# A minibinder against a DUF3060 protein, mutation by mutation

The target is a DUF3060 domain-containing protein from Nocardioides: MNARRMSGAVAFACVAASLNACGAQAIDGGDATVLIAERADGGMDALLEGTLRVVDGCLGITEATTHRDTVVVWPHGTEVTNDDPTTIALHGVGEIAVGDDVSVAGGVDRSNTGQVGGLTVPVYCDSGEIWLAR

The starting design is a 94-residue minibinder: SEAEELVAILAERQAGRTPLSPEEFRTILRRLAAAFAGSRERVANFGELDRMVGRGGERMEPLTLLPLVVKTVAVILSRNGVPEAERLREALAA

Predicted starting complex, target first:
Amino acid sequence: MNARRMSGAVAFACVAASLNACGAQAIDGGDATVLIAERADGGMDALLEGTLRVVDGCLGITEATTHRDTVVVWPHGTEVTNDDPTTIALHGVGEIAVGDDVSVAGGVDRSNTGQVGGLTVPVYCDSGEIWLAR
Amino acid sequence: SEAEELVAILAERQAGRTPLSPEEFRTILRRLAAAFAGSRERVANFGELDRMVGRGGERMEPLTLLPLVVKTVAVILSRNGVPEAERLREALAA
Repeated sequence: MNARRMSGAVAFACVAASLNACGAQAIDGGDATVLIAERADGGMDALLEGTLRVVDGCLGITEATTHRDTVVVWPHGTEVTNDDPTTIALHGVGEIAVGDDVSVAGGVDRSNTGQVGGLTVPVYCDSGEIWLAR
Repeated sequence: SEAEELVAILAERQAGRTPLSPEEFRTILRRLAAAFAGSRERVANFGELDRMVGRGGERMEPLTLLPLVVKTVAVILSRNGVPEAERLREALAA
């Protein structure tokens, strides 16, 4: 009996058979799916500045200067804290909600592994360049 | 074929800016998955879109959801050069 509770948790992770059980996750944020990277050592040093927006059903940024919408894979440890409106807690920044100004370091993912930050991007928001935030 | 009929429905709704309900979209997506059952990739991609519509579709504005579903179906179909994808792209461009 004693270990049955732990068995349930392990079985859930195994049954999920998805990348969200391995660190990278696609989390339901209400209006947007929030894409969260696996843990990584460092990252790219470019800057994306703009407004937190829903981009093709995923949480991203409308860039301030170009007005281009960019899907973002958020750093490991990012949490969804509200789903109406979609709100995340970003380490070193605090809570930001859809409509807030935001600035993130990172860069356009150029790996050819089929994944961004360890995540297979959902087909509905995988239509352009993806920003891997650090 | 059934695939052509389902694509025609989506294209006509997009061109007319006449959204379907989330459940009507899910019915179409499940029928598209069945029509393309020979492709594991397409079945999986239609399933992913179906789940997104079921999870968040009612929270999304209908005129936002419509082109997202139509564009995503076009992407899924175009990955193997399926001609029906062009009909959807034309509707999106109109």

The site is made mostly of target loops. One presents P122, V123 and Y124, a largely nonpolar patch with exposed backbone groups, while the target's D28, D56 and D83 supply negative charge. The binder meets this surface with helices 3 and 4. All structures and binding effects here are computed rather than measured, and could be mistaken.

## Around the target's V123

Following I76→W in the binder, the complex shows severely impaired predicted binding. I76, on helix 4, rests against the target's V123, a natural pairing of branched hydrocarbon side chains. With tryptophan, the binder cannot be placed reliably, perhaps because the double ring needs more room.

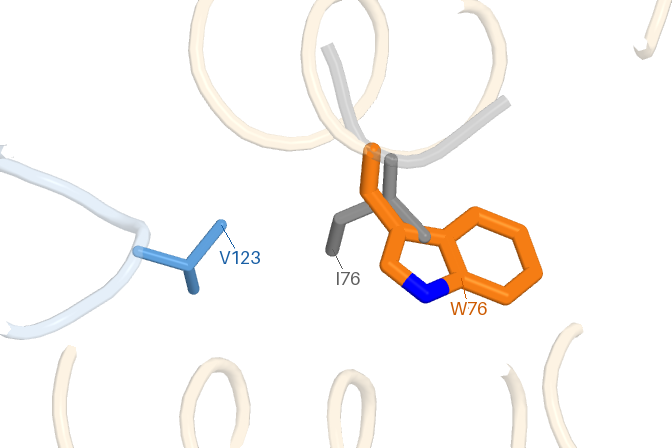
I76→W laid onto the earlier pose, with the old side chain gray, the new one orange and target residue V123 blue. Throughout, dashed lines are the polar contacts of just the one model drawn; the text goes by what most predictions agree on, which may be fewer bonds.

The I76→Y variant is also predicted to reduce affinity sharply relative to the starting design, and it yields no dependable complex. That both aromatics fare badly suggests that the space beside the target's V123 suits a more compact side chain.

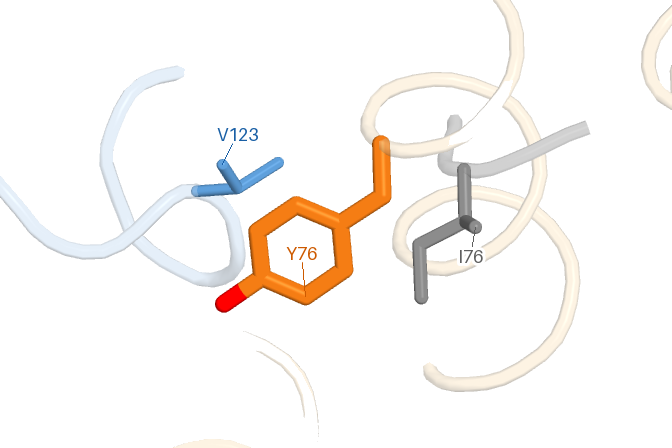
I76→Y beside target residue V123.

Consider N45→L. It is predicted to hurt binding badly. The binder's N45 lies against the target's V123 from helix 3, and leucine, although similar in size, leaves the binding mode uncertain. A nonpolar neighbor does not always call for a nonpolar partner, and the polar amide may matter here.

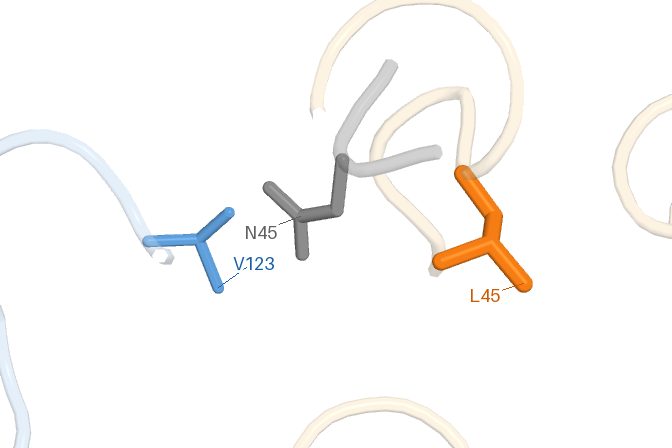
N45→L superimposed on the earlier pose, with target residue V123.

## Along helix 3

In the R42→M variant, predicted binding is stronger than in the starting design. Neither arginine nor methionine keeps a steady hold on the target from this helix 3 position, so the contacts do not explain the gain. This becomes the best design so far, and M42 is carried forward.

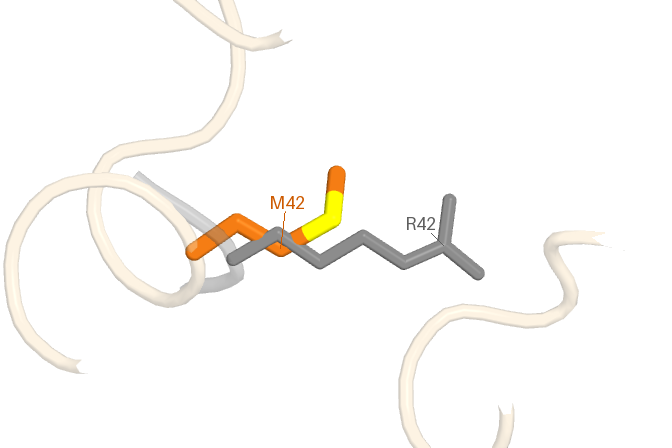
R42→M, with no target residue near enough to draw.

Following N45→Q, the complex shows essentially unchanged predicted binding. Glutamine keeps the amide on a longer stem and still leans on the target's V123, which fits a preference for polarity at binder position 45. The design keeps N45.

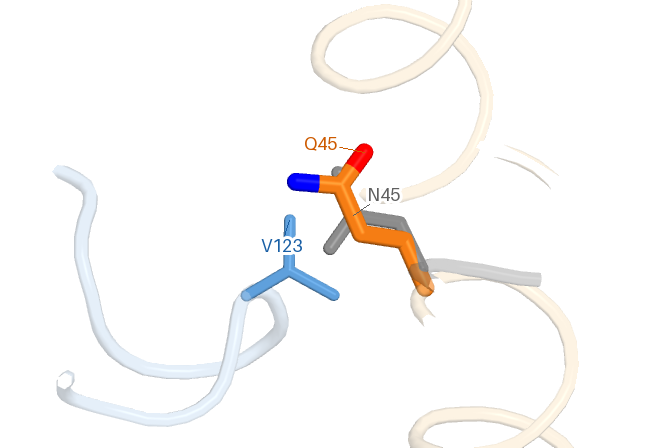
N45→Q next to target residue V123.

## Facing the target loop from P122 to S127

For the binder in complex with the target, V75→K is predicted to enhance affinity. On helix 4, valine only grazes the target's V123. Lysine reaches farther, hydrogen-bonding to the target's V123 backbone and S127 and forming a salt bridge with its D126.

Elsewhere, the binder's R59 loses a salt bridge to target D31, and the binder's K71 loses a hydrogen bond to the target's Y124 backbone. The new contacts apparently outweigh these losses, and K75 joins M42 in the best design so far.

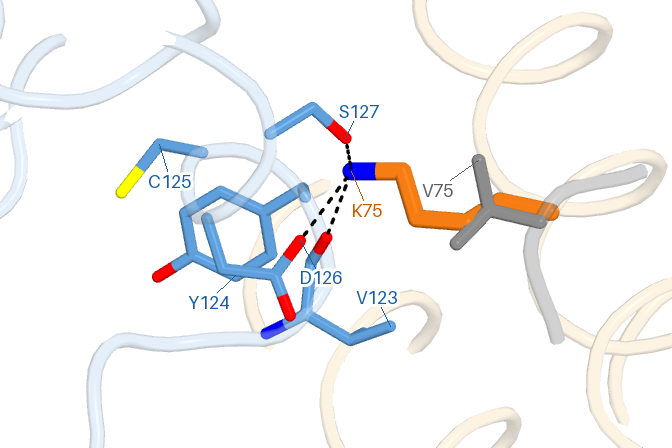
V75→K with target residues V123 through S127.

Take E48→R. It is expected to hurt binding greatly. From helix 3, the binder's E48 sits against the target's P122 and hydrogen-bonds to its V123 backbone. Arginine loses both interactions and merely brushes target Y124. Glutamate accepts hydrogen bonds whereas arginine donates them, so this stretch of backbone probably needs an acceptor.

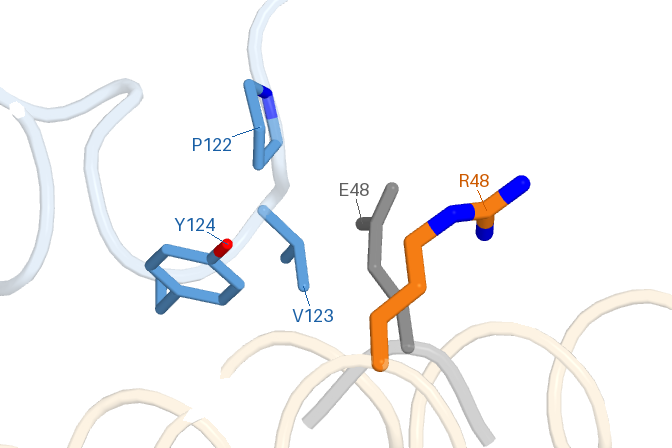
E48→R with target residues P122, V123 and Y124.

In the E48→M/R59→P/L68→M/I76→V variant, modelled binding is far weaker than in the best design so far. The original residues touch the target at P122 and V123 (binder E48), G30, D31 and D83 (binder R59), D56 (binder L68) and V123 (binder I76). No reliable complex emerges afterward. Losing the carboxylate or placing proline at the end of helix 3 could each be costly, but the mutations cannot be separated.

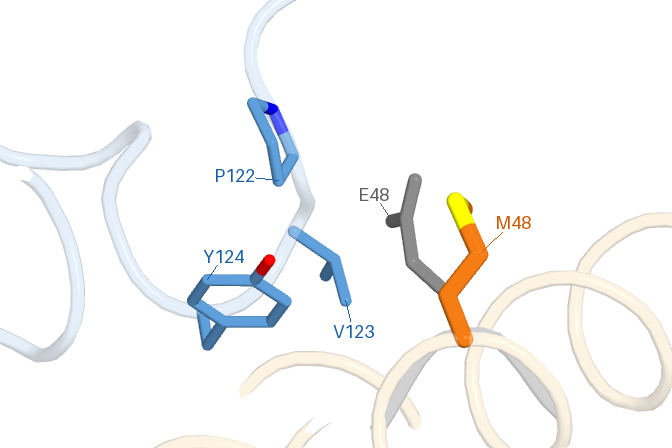
E48→M laid onto the earlier pose, with target residues P122, V123 and Y124.

Following L49→Y, the complex shows greatly impaired predicted binding. The binder's L49, on helix 3, nestles against the target's Y124, while the tyrosine variant has no well-defined placement. A larger, stiffer side chain tipped with a hydroxyl may crowd that contact.

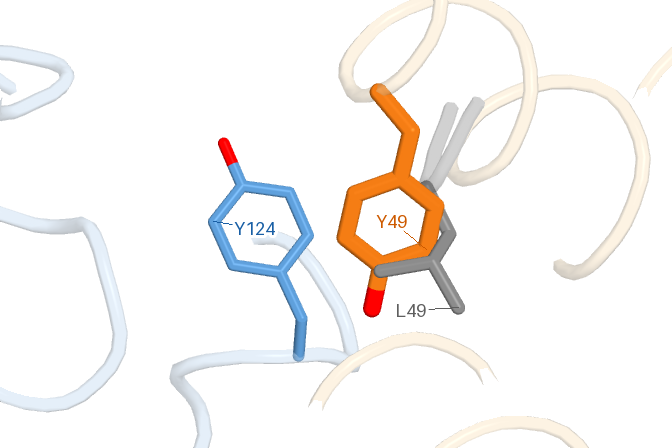
L49→Y beside target residue Y124.

## The target's aspartates and their neighbors

The N45→I/R55→K/R59→N/L68→Y variant is predicted to reduce affinity steeply. Beforehand, the binder's R55, on helix 3, forms a salt bridge with target D28 and hydrogen bonds with target T33 and Y124, while the binder's R59 pairs with target D83. Lysine lacks arginine's broad hydrogen-bonding head, and asparagine lacks its charge. However, the side chains facing target V123 and D56 change too, and without a trustworthy structure the cause stays open.

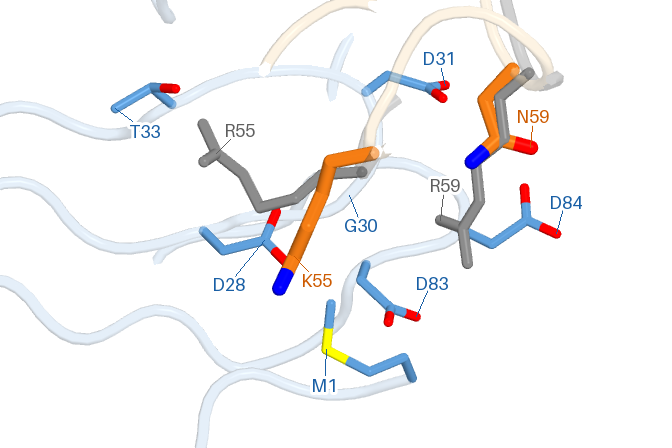
R59→N and R55→K, with target residues including D28, G30, D31, T33 and D83.

Now consider M60→I. It makes little difference to predicted binding. In a binder loop, methionine skims the target's D31, and isoleucine makes fuller contact. Hydrocarbon against a charged aspartate may simply offer little reward, and M60 stays.

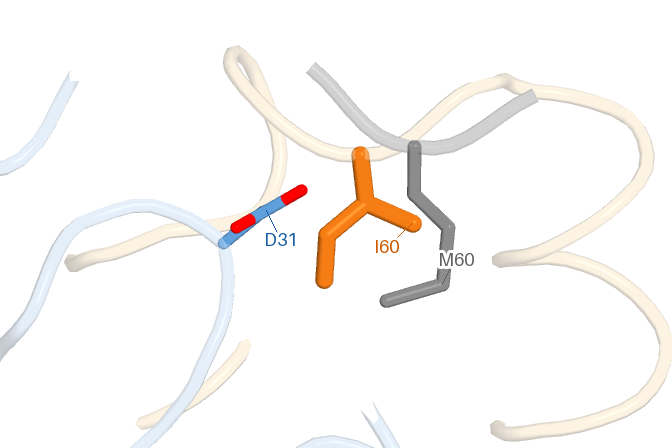
M60→I beside target residue D31.

In the K75→N variant, predicted binding is weaker than in the best design so far. The short, neutral asparagine gives up the salt bridge to target D126 and the hydrogen bonds to that loop, retaining only a faint touch on S127. Reach, charge or both seem to matter.

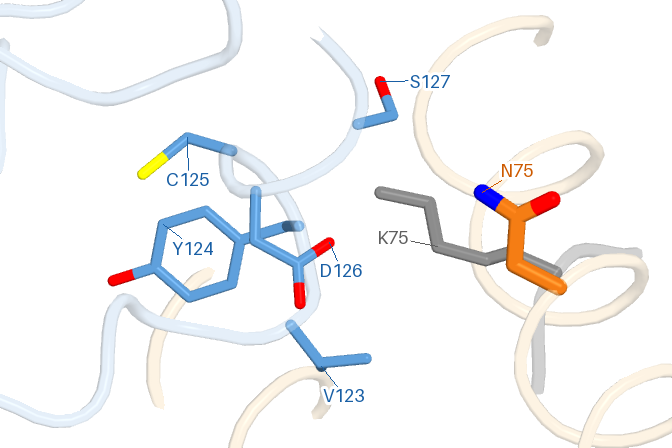
K75→N with target residues V123 through S127.

Following R59→D, the complex shows much poorer predicted binding. The binder's arginine lies along target G30 and D31 and engages D83 through a salt bridge and a backbone hydrogen bond. Aspartate keeps only the contact with D31, and its negative charge is probably repelled by this acidic surface.

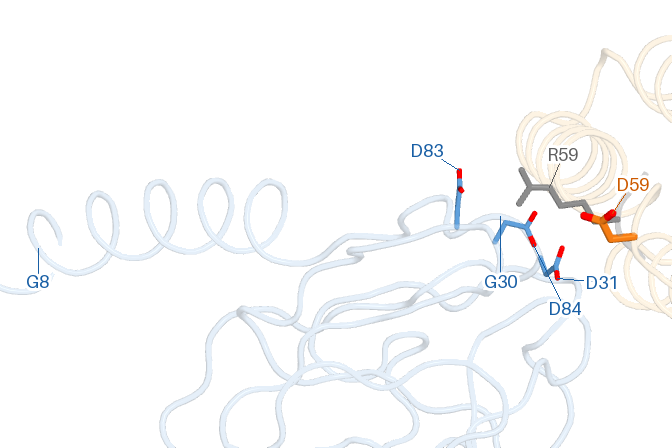
R59→D with target residues including G30, D31, D83 and D84.

For the binder, E48→G/M60→W/K71→T/R79→K is predicted to be a strongly affinity-reducing change. It removes the glutamate that bonds to the target's V123 backbone and adds bulk near target D31. On helix 4, it also replaces K71 and R79, the salt-bridge partners of target D56 and D126 respectively. The resulting complex is too uncertain to interpret, and no single mutation can be blamed.

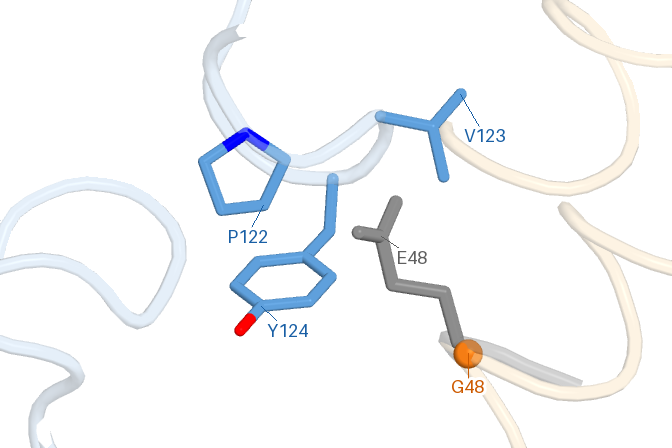
E48→G superimposed on the earlier pose, with target residues P122, V123 and Y124.

Turn to N45→L/E48→Y/R55→N/R79→Y. It is predicted to hurt binding severely, leaving no dependable bound arrangement. The binder loses the side chains that form salt bridges with target D28 (R55) and D126 (R79), and it changes those at 45 and 48 beside target V123. N45→L is damaging alone and might suffice, so this says little about the other mutations.

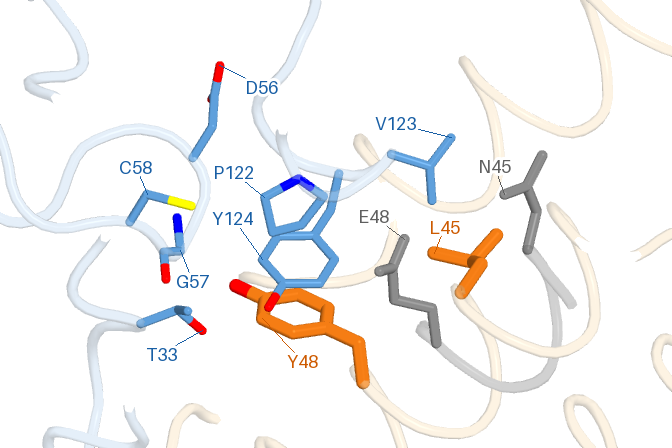
E48→Y and N45→L laid onto the earlier pose, with target residues including P122, V123 and Y124.

## Helix 4 opposite the target's D126

In the K75→R variant, computed binding is weaker than in the best design so far. Arginine hydrogen-bonds to the target backbone at V123 and Y124, and the binder's R79 gains a hydrogen bond to the target's D126 backbone. Yet R75 only rests against D126 and S127, where lysine makes a salt bridge and a hydrogen bond. The placement of the charge seems to count, as well as its sign.

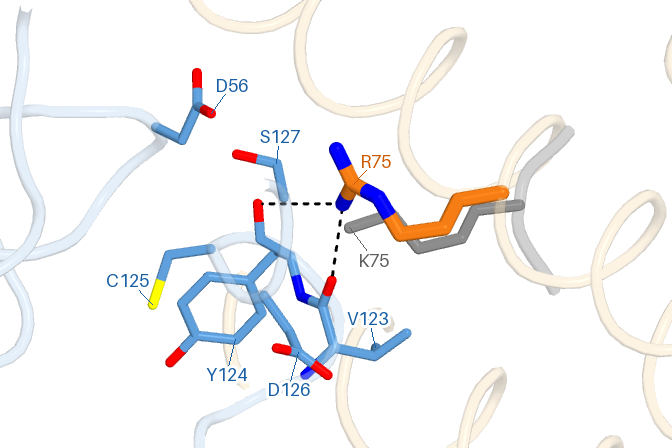
K75→R with target residues D56 and V123 through S127.

Following K75→W, the complex shows heavily impaired predicted binding. Tryptophan makes only glancing contact with target V123 and D126, replacing none of lysine's polar interactions. The binder's R79 also loses its salt bridge to D126, suggesting that the bulky ring disturbs its neighbor a helical turn away.

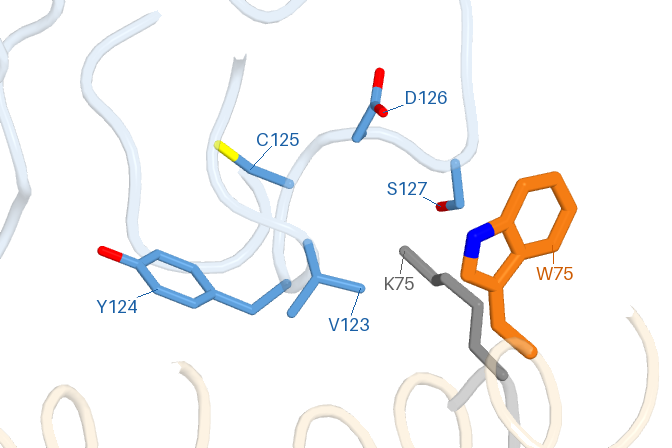
K75→W with target residues V123 through S127.

## Facing the target from D28 to T33

For the binder in complex with the target, E5→R/N45→H/G56→R/P67→R is predicted to enhance affinity, and all four mutations are kept. The binder's G56, on helix 3, scarcely reaches target G30 and D31. Arginine there forms a salt bridge with the target's D28, hydrogen-bonds to its T33 and the backbone of G30 and G57, and lies against D31 and A32.

The binder's H45 preserves the contact with target V123, while positions 5 (helix 1) and 67 (helix 4) have no lasting target contact before or after. Elsewhere, binder R59 gains a hydrogen bond to the target's G30 backbone, binder L49 leaves target Y124, and binder R55 loses its packing against target D28 and its hydrogen bond to T33. R56 is a plausible contributor to the gain, but no variant tests it alone.

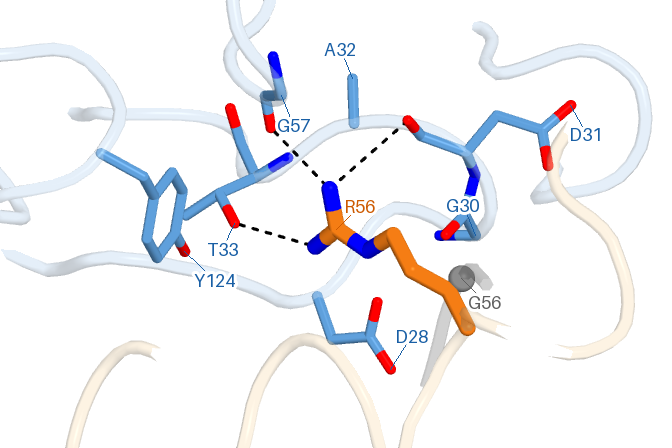
G56→R with target residues D28, G30 through T33, G57 and Y124.

## What the target wants from a binder

The best design overall carries E5→R/R42→M/N45→H/G56→R/P67→R/V75→K. It has a confidently modelled interface and is predicted to bind far better than the start.

Its sequence is: SEAERLVAILAERQAGRTPLSPEEFRTILRRLAAAFAGSREMVAHFGELDRMVGRRGERMEPLTLLRLVVKTVAKILSRNGVPEAERLREALAA

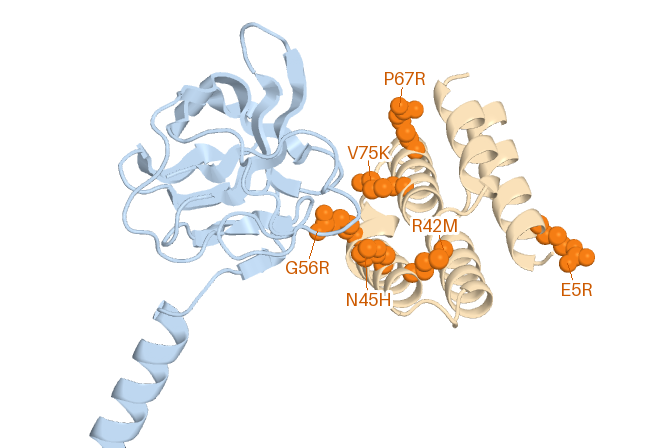
The final complex, with the target pale blue, the binder pale orange and side chains that differ from the start as orange spheres.

Against the target's P122, V123 and Y124, the predictions favor close packing, supplied here by the binder's M52, T72 and I76, together with a polar residue at 45 and a hydrogen-bond acceptor, glutamate, at 48.

Around that patch, they favor long, positive side chains that reach aspartates and exposed backbone. In the final model, the binder's R56, R59, K71 and R79 pair with the target's D28, D31, D56 and D126 respectively, and binder R55 hydrogen-bonds to target Y124. Lysine is the best residue tried at 75, where it ends up bonded to the target's V123 backbone and S127.

The predictions argue against the aromatics tried at binder positions 49, 75 and 76, leucine at 45, and charge reversal at 48 or 59. Even on this acidic target, positive charge appears to help at the interface only where its geometry fits.